# Shaping a minibinder for a Veillonella DUF1659 protein

The target is a DUF1659 domain-containing protein from Veillonella, and the sequence here may represent just one domain of it. Its binding site combines strands, which can pair with a binder's backbone, and a helix, which offers a surface for side chains.

Target sequence: MADATVKEVVKIQIRLDLGDKKVKSINIGNVNPELGNADFEEVGQVMANLCAYPYKDVVRVETTTMTPQA

The starting minibinder has 84 residues: GPEEITVETVIDINGNETPTIYYGPPPEPEGPDDVFIEIDPAAIMRVRMSPASEAEVRRKVRKNERTLDKLLVGKESFAPVLNQ

Here is the predicted structure of the unmutated complex.
Amino acid sequence: MADATVKEVVKIQIRLDLGDKKVKSINIGNVNPELGNADFEEVGQVMANLCAYPYKDVVRVETTTMTPQA
Amino acid sequence: GPEEITVETVIDINGNETPTIYYGPPPEPEGPDDVFIEIDPAAIMRVRMSPASEAEVRRKVRKNERTLDKLLVGKESFAPVLNQ
């Protein structure tokens, strides 16, 4: 494996508390990778407000895809 | 052909990392309960989650424009989308 194409994508996943141990998520892809955790929290609370559900938490999801050369 | 390797790392607010390795693309989220918002410079946010109306969503996005603009790369802004 000498050469490979590497792609990196950042998304956030905002989780909403629906009650009765049920959770719904908001997935926002292709976000600014320079965004920090405090910014993710602020966005998460805004997005929960848009959906009229209580905010639970937010996670950052980093995806690295390595495609070997043929 | 060559096999694609994907590492998906979930990082919580405290910085705890949970990596998962896929030989291929990661599994798609299941079911209609997930909300997918795709951000691109010319795009309109797409929200599958009821019950917000388009007008209500635009109003709330405009009210929080500074915070939401943080999601965008570079000098992009939601302002052009909100003023349509």
């Amino acid at each position: 494996m000498a050469d490979a194409t590497v792609k990196e994508v950042v998304k956030i996943q905002i989780r909403l508390d629906l009650g009765d141990k049920k959770v719904k998520s908001i997935n926002i892809g292709n976000v600014n990778p320079e965004l920090g955790n405090a910014d993710f929290e602020e966005v998460g609370q805004v997005m929960a407000n848009l959906c009229a559900y209580p905010y639970k938490d937010v996670v950052r999801v980093e995806t690295t895809t390595m495609t070997p050369q043929a | 052909g060559p096999e694609e390797i994907t590492v998906e790392t979930v990082i919580d607010i405290n910085g705890n990392e949970t990596p998962t390795i896929y030989y291929g693309p990661p599994p798609e989220p299941e079911g209609p309960d997930d909300v997918f918002i795709e951000i691109d410079p010319a795009a309109i946010m797409r929200v599958r989650m009821s019950p917000a109306s388009e007008a209500e969503v635009r109003r709330k996005v405009r009210k929080n424009e500074r915070t939401l603009d943080k999601l965008l790369v570079g000098k992009e802004s939601f302002a052009p989308v909100l003023n349509q």

All effects on binding described here are estimated from modeled structures, and none has been tested in an experiment. Each candidate makes one or two swaps in the template, meaning the best design so far. Swaps always refer to the binder.

## The first strand and second helix

The first candidate, T6Q/N64M, is predicted to bind worse. In the template, binder T6 hydrogen-bonds to target T65, and binder N64 rests against target V46. The candidate cannot be placed reliably on the target, so its contacts are unknown and neither swap can be singled out. Both are dropped.

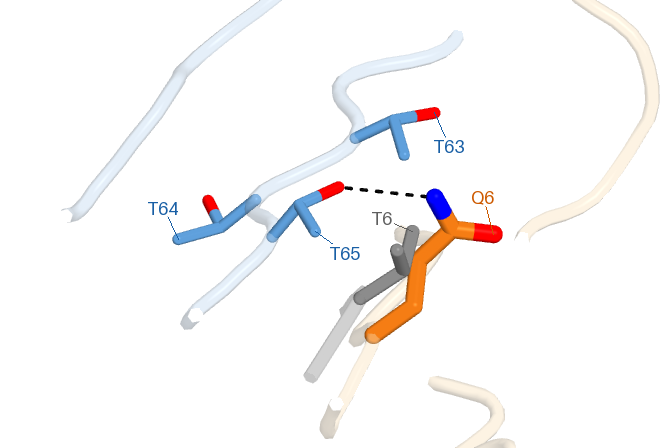
T6Q beside target T63, T64 and T65, with the old side chain gray, the new one orange and target residues blue. Only one of the repeated predictions is pictured each time, with dashes for its possible hydrogen bonds; the description keeps to bonds found in a majority of the models.

E3D/I11P is also predicted to be harmful, yields no dependable model of the complex, and is set aside. Binder E3 only grazes the target, but binder I11 pairs its backbone with target R60 and packs against target R60 and E62. Proline lacks a backbone amide hydrogen, so it plausibly disrupts that pairing.

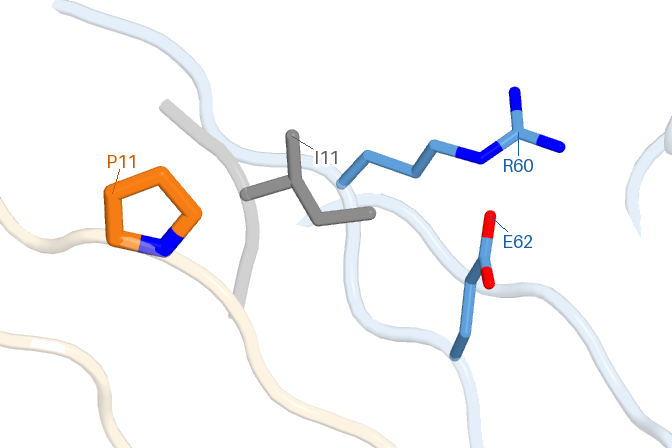
I11P, laid onto the earlier design's pose, beside target R60 and E62.

## The paired strands and first helix

D34N/A52N is predicted to boost binding and becomes the template. On the binder's third strand, N34 gives up the aspartate's hydrogen bond to target S25, while neighboring D33 gains a backbone pairing with that residue. Binder N52 hydrogen-bonds to the backbone of target L50, where alanine had no lasting contact. Either swap could account for the gain.

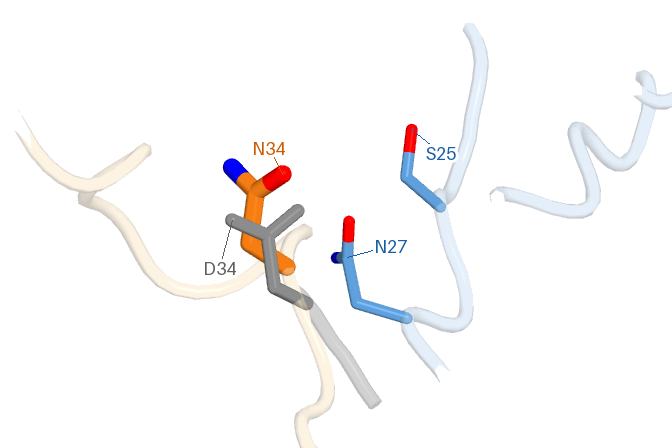
D34N beside target S25 and N27.

I5V/R48A is predicted to bind better, and both swaps carry forward. Binder V5 keeps isoleucine's backbone pairing and packing with target M66. In the first helix, binder R48 has no consistent partner, whereas A48 sits against target L50. A small nonpolar residue may suit that leucine better than a long charged one, though the swap is not tested alone.

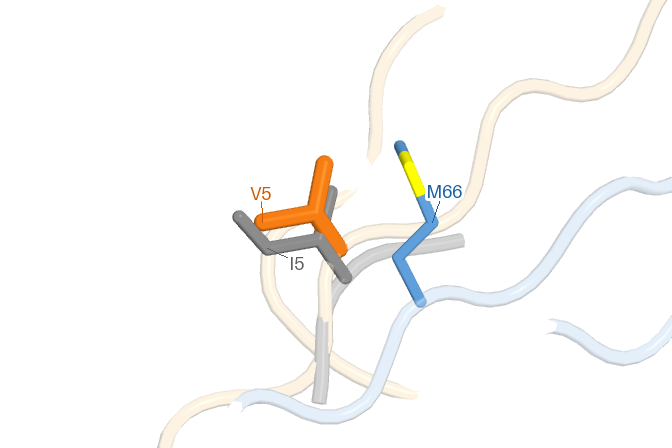
I5V beside target M66.

V35D/E38V is predicted to diminish binding, so the template stays. Binder D35 retains its backbone pairing and adds a salt bridge to target K24, but loses valine's packing against target I26. Binder V38 forfeits glutamate's hydrogen bond to target N30. The new charge pair apparently fails to repay those losses.

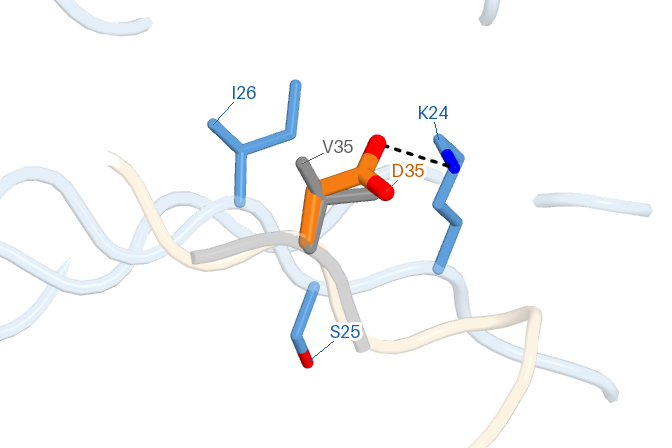
V35D beside target K24, S25 and I26.

On its own, I39A is predicted to be helpful, and it joins the template. This binder loop residue keeps its backbone bond to target G29 and its packing on target V31, while letting go of target I28 and N30. Lost contacts do not explain a gain, but a smaller side chain may let the loop settle more easily.

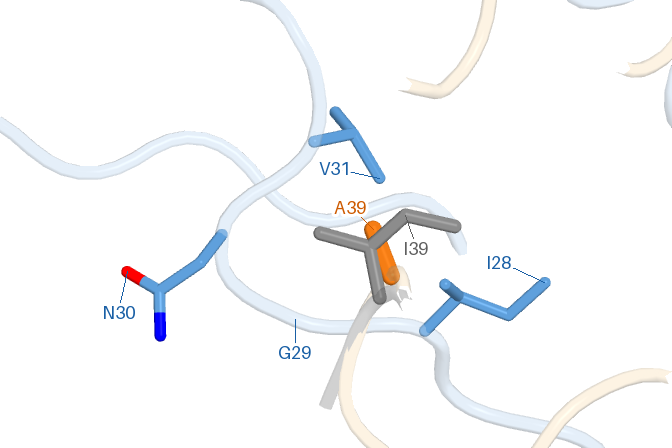
I39A beside target I28, G29, N30 and V31.

With P51T, the design is predicted to bind better and becomes the template. Proline in the binder's first helix makes no persistent target contact. Threonine hydrogen-bonds to the backbone of target C51 and leans on target Y53. Binder I44 and V47 also pick up target I28 and I26, respectively, suggesting that the helix seats more closely.

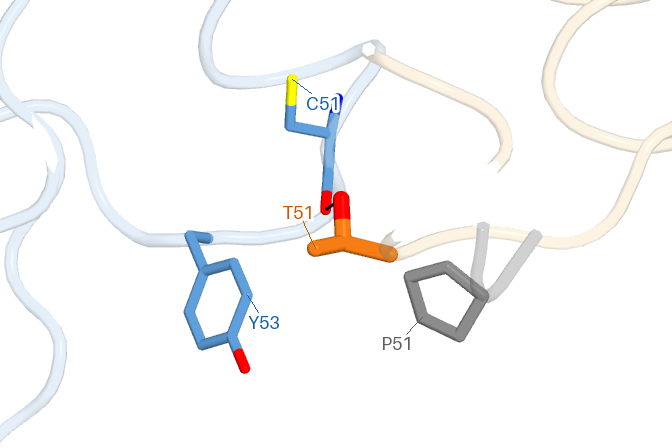
P51T beside target C51 and Y53.

## Around the target's helix

I13P/K60L is predicted to leave binding about the same and is not kept. In a binder loop, P13 covers target F40 and E41 as isoleucine does. Binder L60 loses lysine's hydrogen bonds to target N49 but still packs against target N49 and L50, so those bonds may be dispensable.

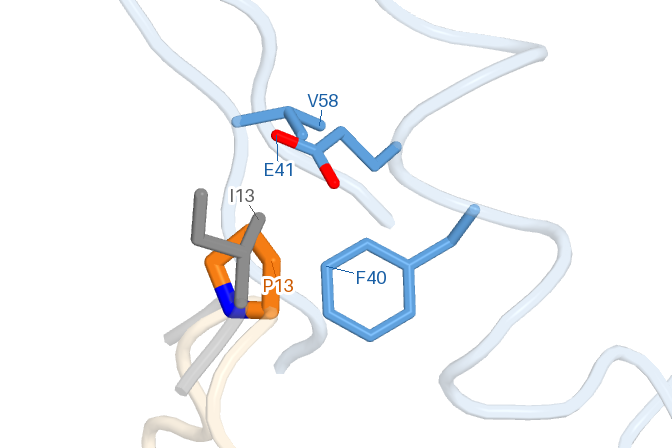
I13P beside target F40, E41 and V58.

T51L/V73R is predicted to be harmless, without displacing the template. Binder L51 trades the hydrogen bond for packing against target K24 and C51, and still touches target Y53. Binder R73 extends valine's contact with target N32 to target V31 and P33. Reaching the patch around target Y53 may matter more than hydrogen-bonding there.

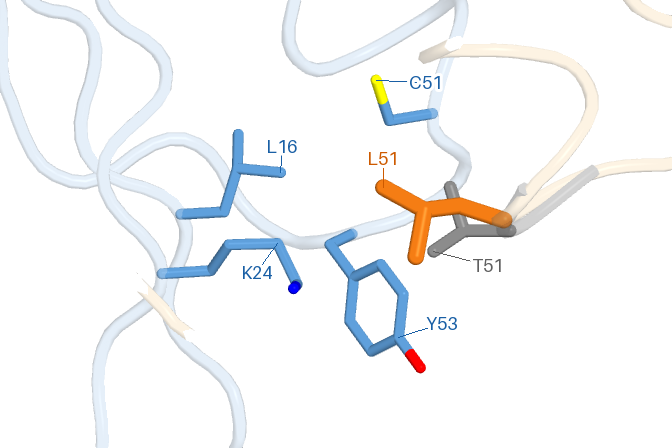
T51L beside target L16, K24, C51 and Y53.

## Side chains along the strands

V5E/V7L makes little difference to predicted binding, and the template stands. Binder E5 loses valine's packing on target M66, yet binder positions 5 and 7 keep their backbone bonds to target M66 and T64. Such bonds can form with many different side chains, which may explain the tolerance.

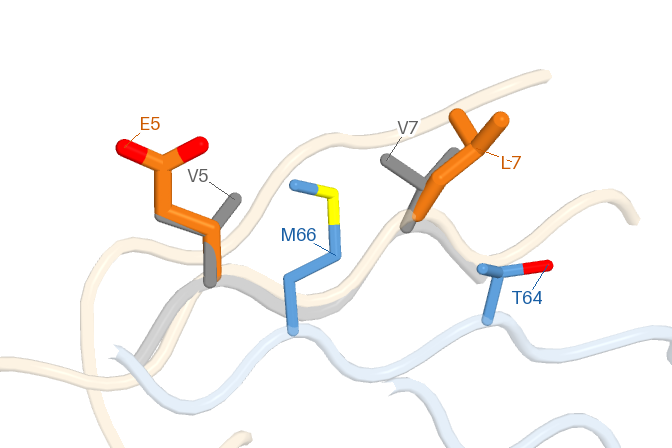
V5E and V7L beside target T64 and M66.

V10F/K60I is predicted to be neutral and is left behind. The larger binder F10 reaches target V61 as well as V59. Binder I60, like leucine before it, preserves packing on target N49 and L50 without lysine's hydrogen bonds. The swaps may each matter little, or they may offset one another.

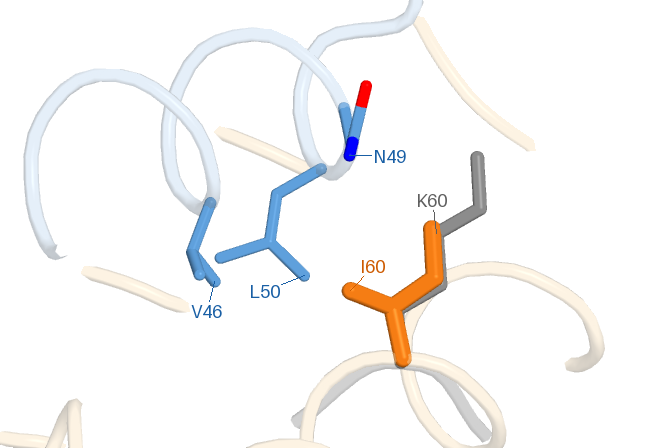
K60I beside target V46, N49 and L50.

F36E is predicted to bind about as well as the template, which stays. Both side chains lie against target N27, and glutamate adds a hydrogen bond to it. This polar neighbor does not seem to need an aromatic ring.

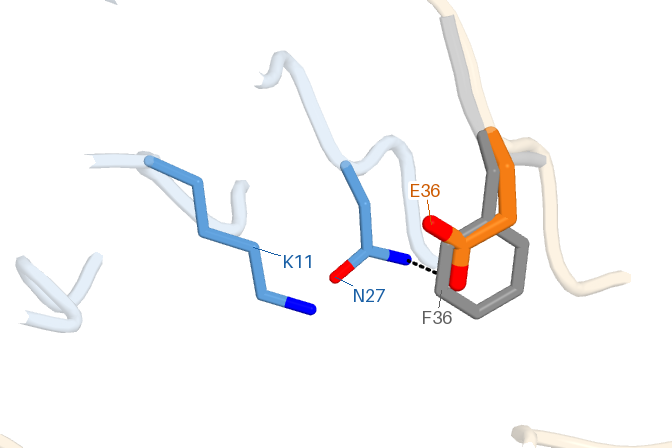
F36E beside target K11 and N27.

I11A is predicted to be harmless, though it is not adopted. Alanine gives up packing on target R60 and E62 while preserving the backbone bond to target R60. Set beside the earlier proline candidate, this suggests that the backbone counts for more here than side-chain bulk.

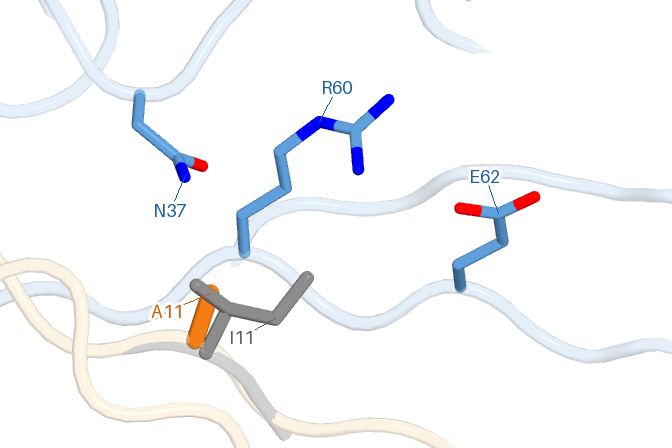
I11A beside target N37, R60 and E62.

## The binder's helices and the middle of its first strand

E8D/A48M is predicted to bind worse and is discarded. Binder D8 stays against target V61 and adds a hydrogen bond to target T63. Binder M48 reaches target M47 as well as L50, but binder I44, V47 and N52 lose packing on target I28, I26 and A52, respectively. Methionine may wedge the helix away, although a cost from D8 cannot be excluded.

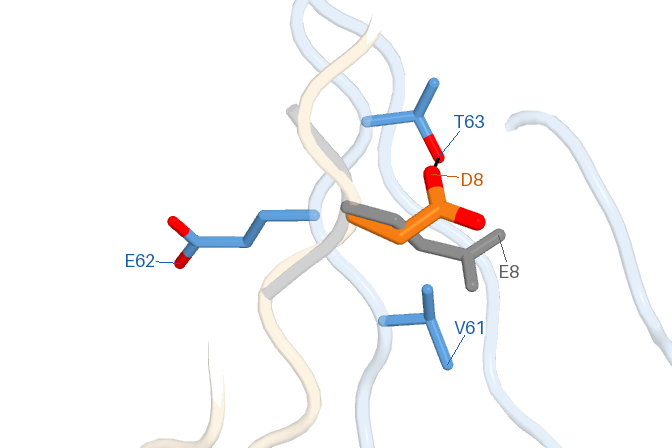
E8D beside target V61, E62 and T63.

For K60L/L71V, predicted binding is essentially unchanged, and the template holds. Binder L60 again packs without hydrogen-bonding. Binder V71 no longer reaches target I12, but retains contact with target V31 and V43 and the backbone bond to target N32, which may be enough.

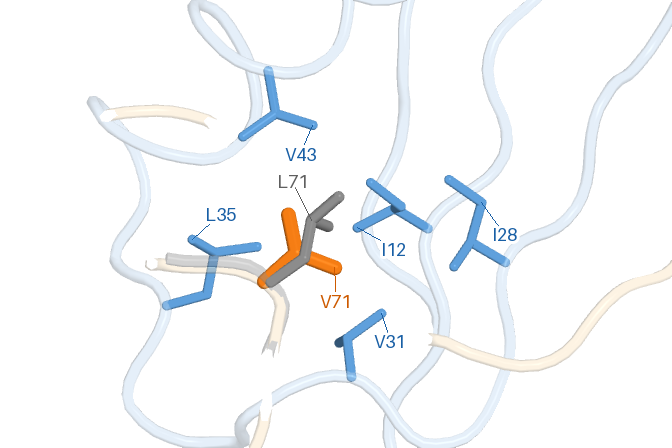
L71V beside target I12, I28, V31, L35 and V43.

## The first strand and the loop before it

E8T/T9H is predicted to be neither helpful nor harmful and is not carried forward. Binder T8 only brushes target V61, where glutamate packs against it. Binder H9 maintains threonine's backbone pairing with target E62, which probably keeps the strand in place.

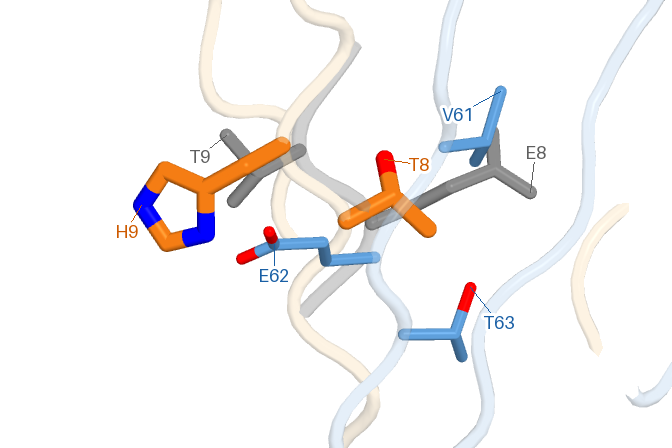
E8T and T9H beside target V61, E62 and T63.

E3L has little predicted effect, so the template keeps its glutamate. Either side chain merely skims target M66 and P68, leaving leucine little apparent opportunity to bury its nonpolar surface.

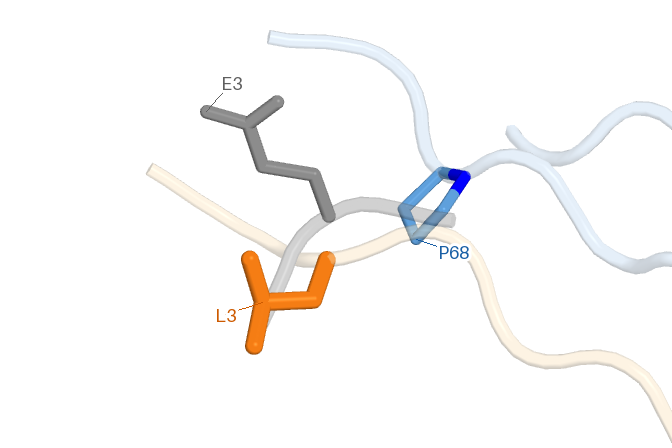
E3L beside target P68.

T9K is predicted to bind much like the template and does not replace it. Lysine keeps the backbone bond to target E62 and adds a salt bridge to the same residue. Charged groups give up favorable interactions with water when they pair, which could cancel the benefit.

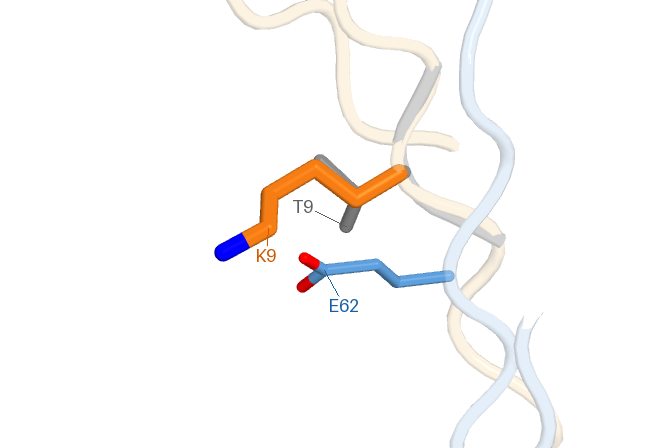
T9K beside target E62.

## The whole interface

The best design overall carries I5V/D34N/I39A/R48A/P51T/A52N. Its interface is modeled with confidence, and it is predicted to bind far better than the start.

Final sequence: GPEEVTVETVIDINGNETPTIYYGPPPEPEGPDNVFIEADPAAIMRVAMSTNSEAEVRRKVRKNERTLDKLLVGKESFAPVLNQ

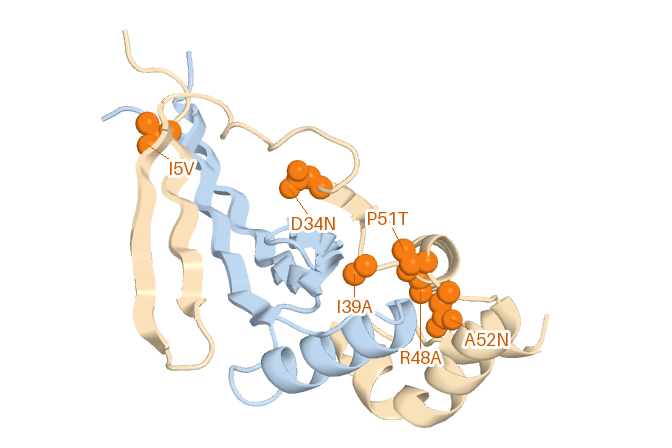
The final complex, with the target pale blue, the binder pale orange and side chains that differ from the start as orange spheres.

The predictions favor a binder that pairs with both target strands. Binder positions 5, 7, 9 and 11 follow the target backbone from M66 to R60 and accept varied side chains. Binder positions 33, 35, 37 and 39 follow target S25 to G29. Here alanine is favored over isoleucine at binder position 39, and nonpolar V35 with polar E38 is favored over the aspartate and valine pair.

Around the binder's first helix, the favored combination is a small residue at 48, threonine or perhaps leucine at 51 to reach target C51 and Y53, and asparagine at 52 to bond with the backbone of target L50. The evidence for 48 and 52 comes only from paired swaps. On the second helix, binder V61, L68 and L71 supply nonpolar contacts to target L50, V46 and V43, while binder K70 meets acidic target D39 and E42, although none of these positions is tested alone.

The predictions argue against proline in the paired first strand, bulk at binder position 48 and the T6Q/N64M combination. They favor preserving backbone pairing and close helix packing, since an extra salt bridge or hydrogen bond does not reliably improve predicted binding.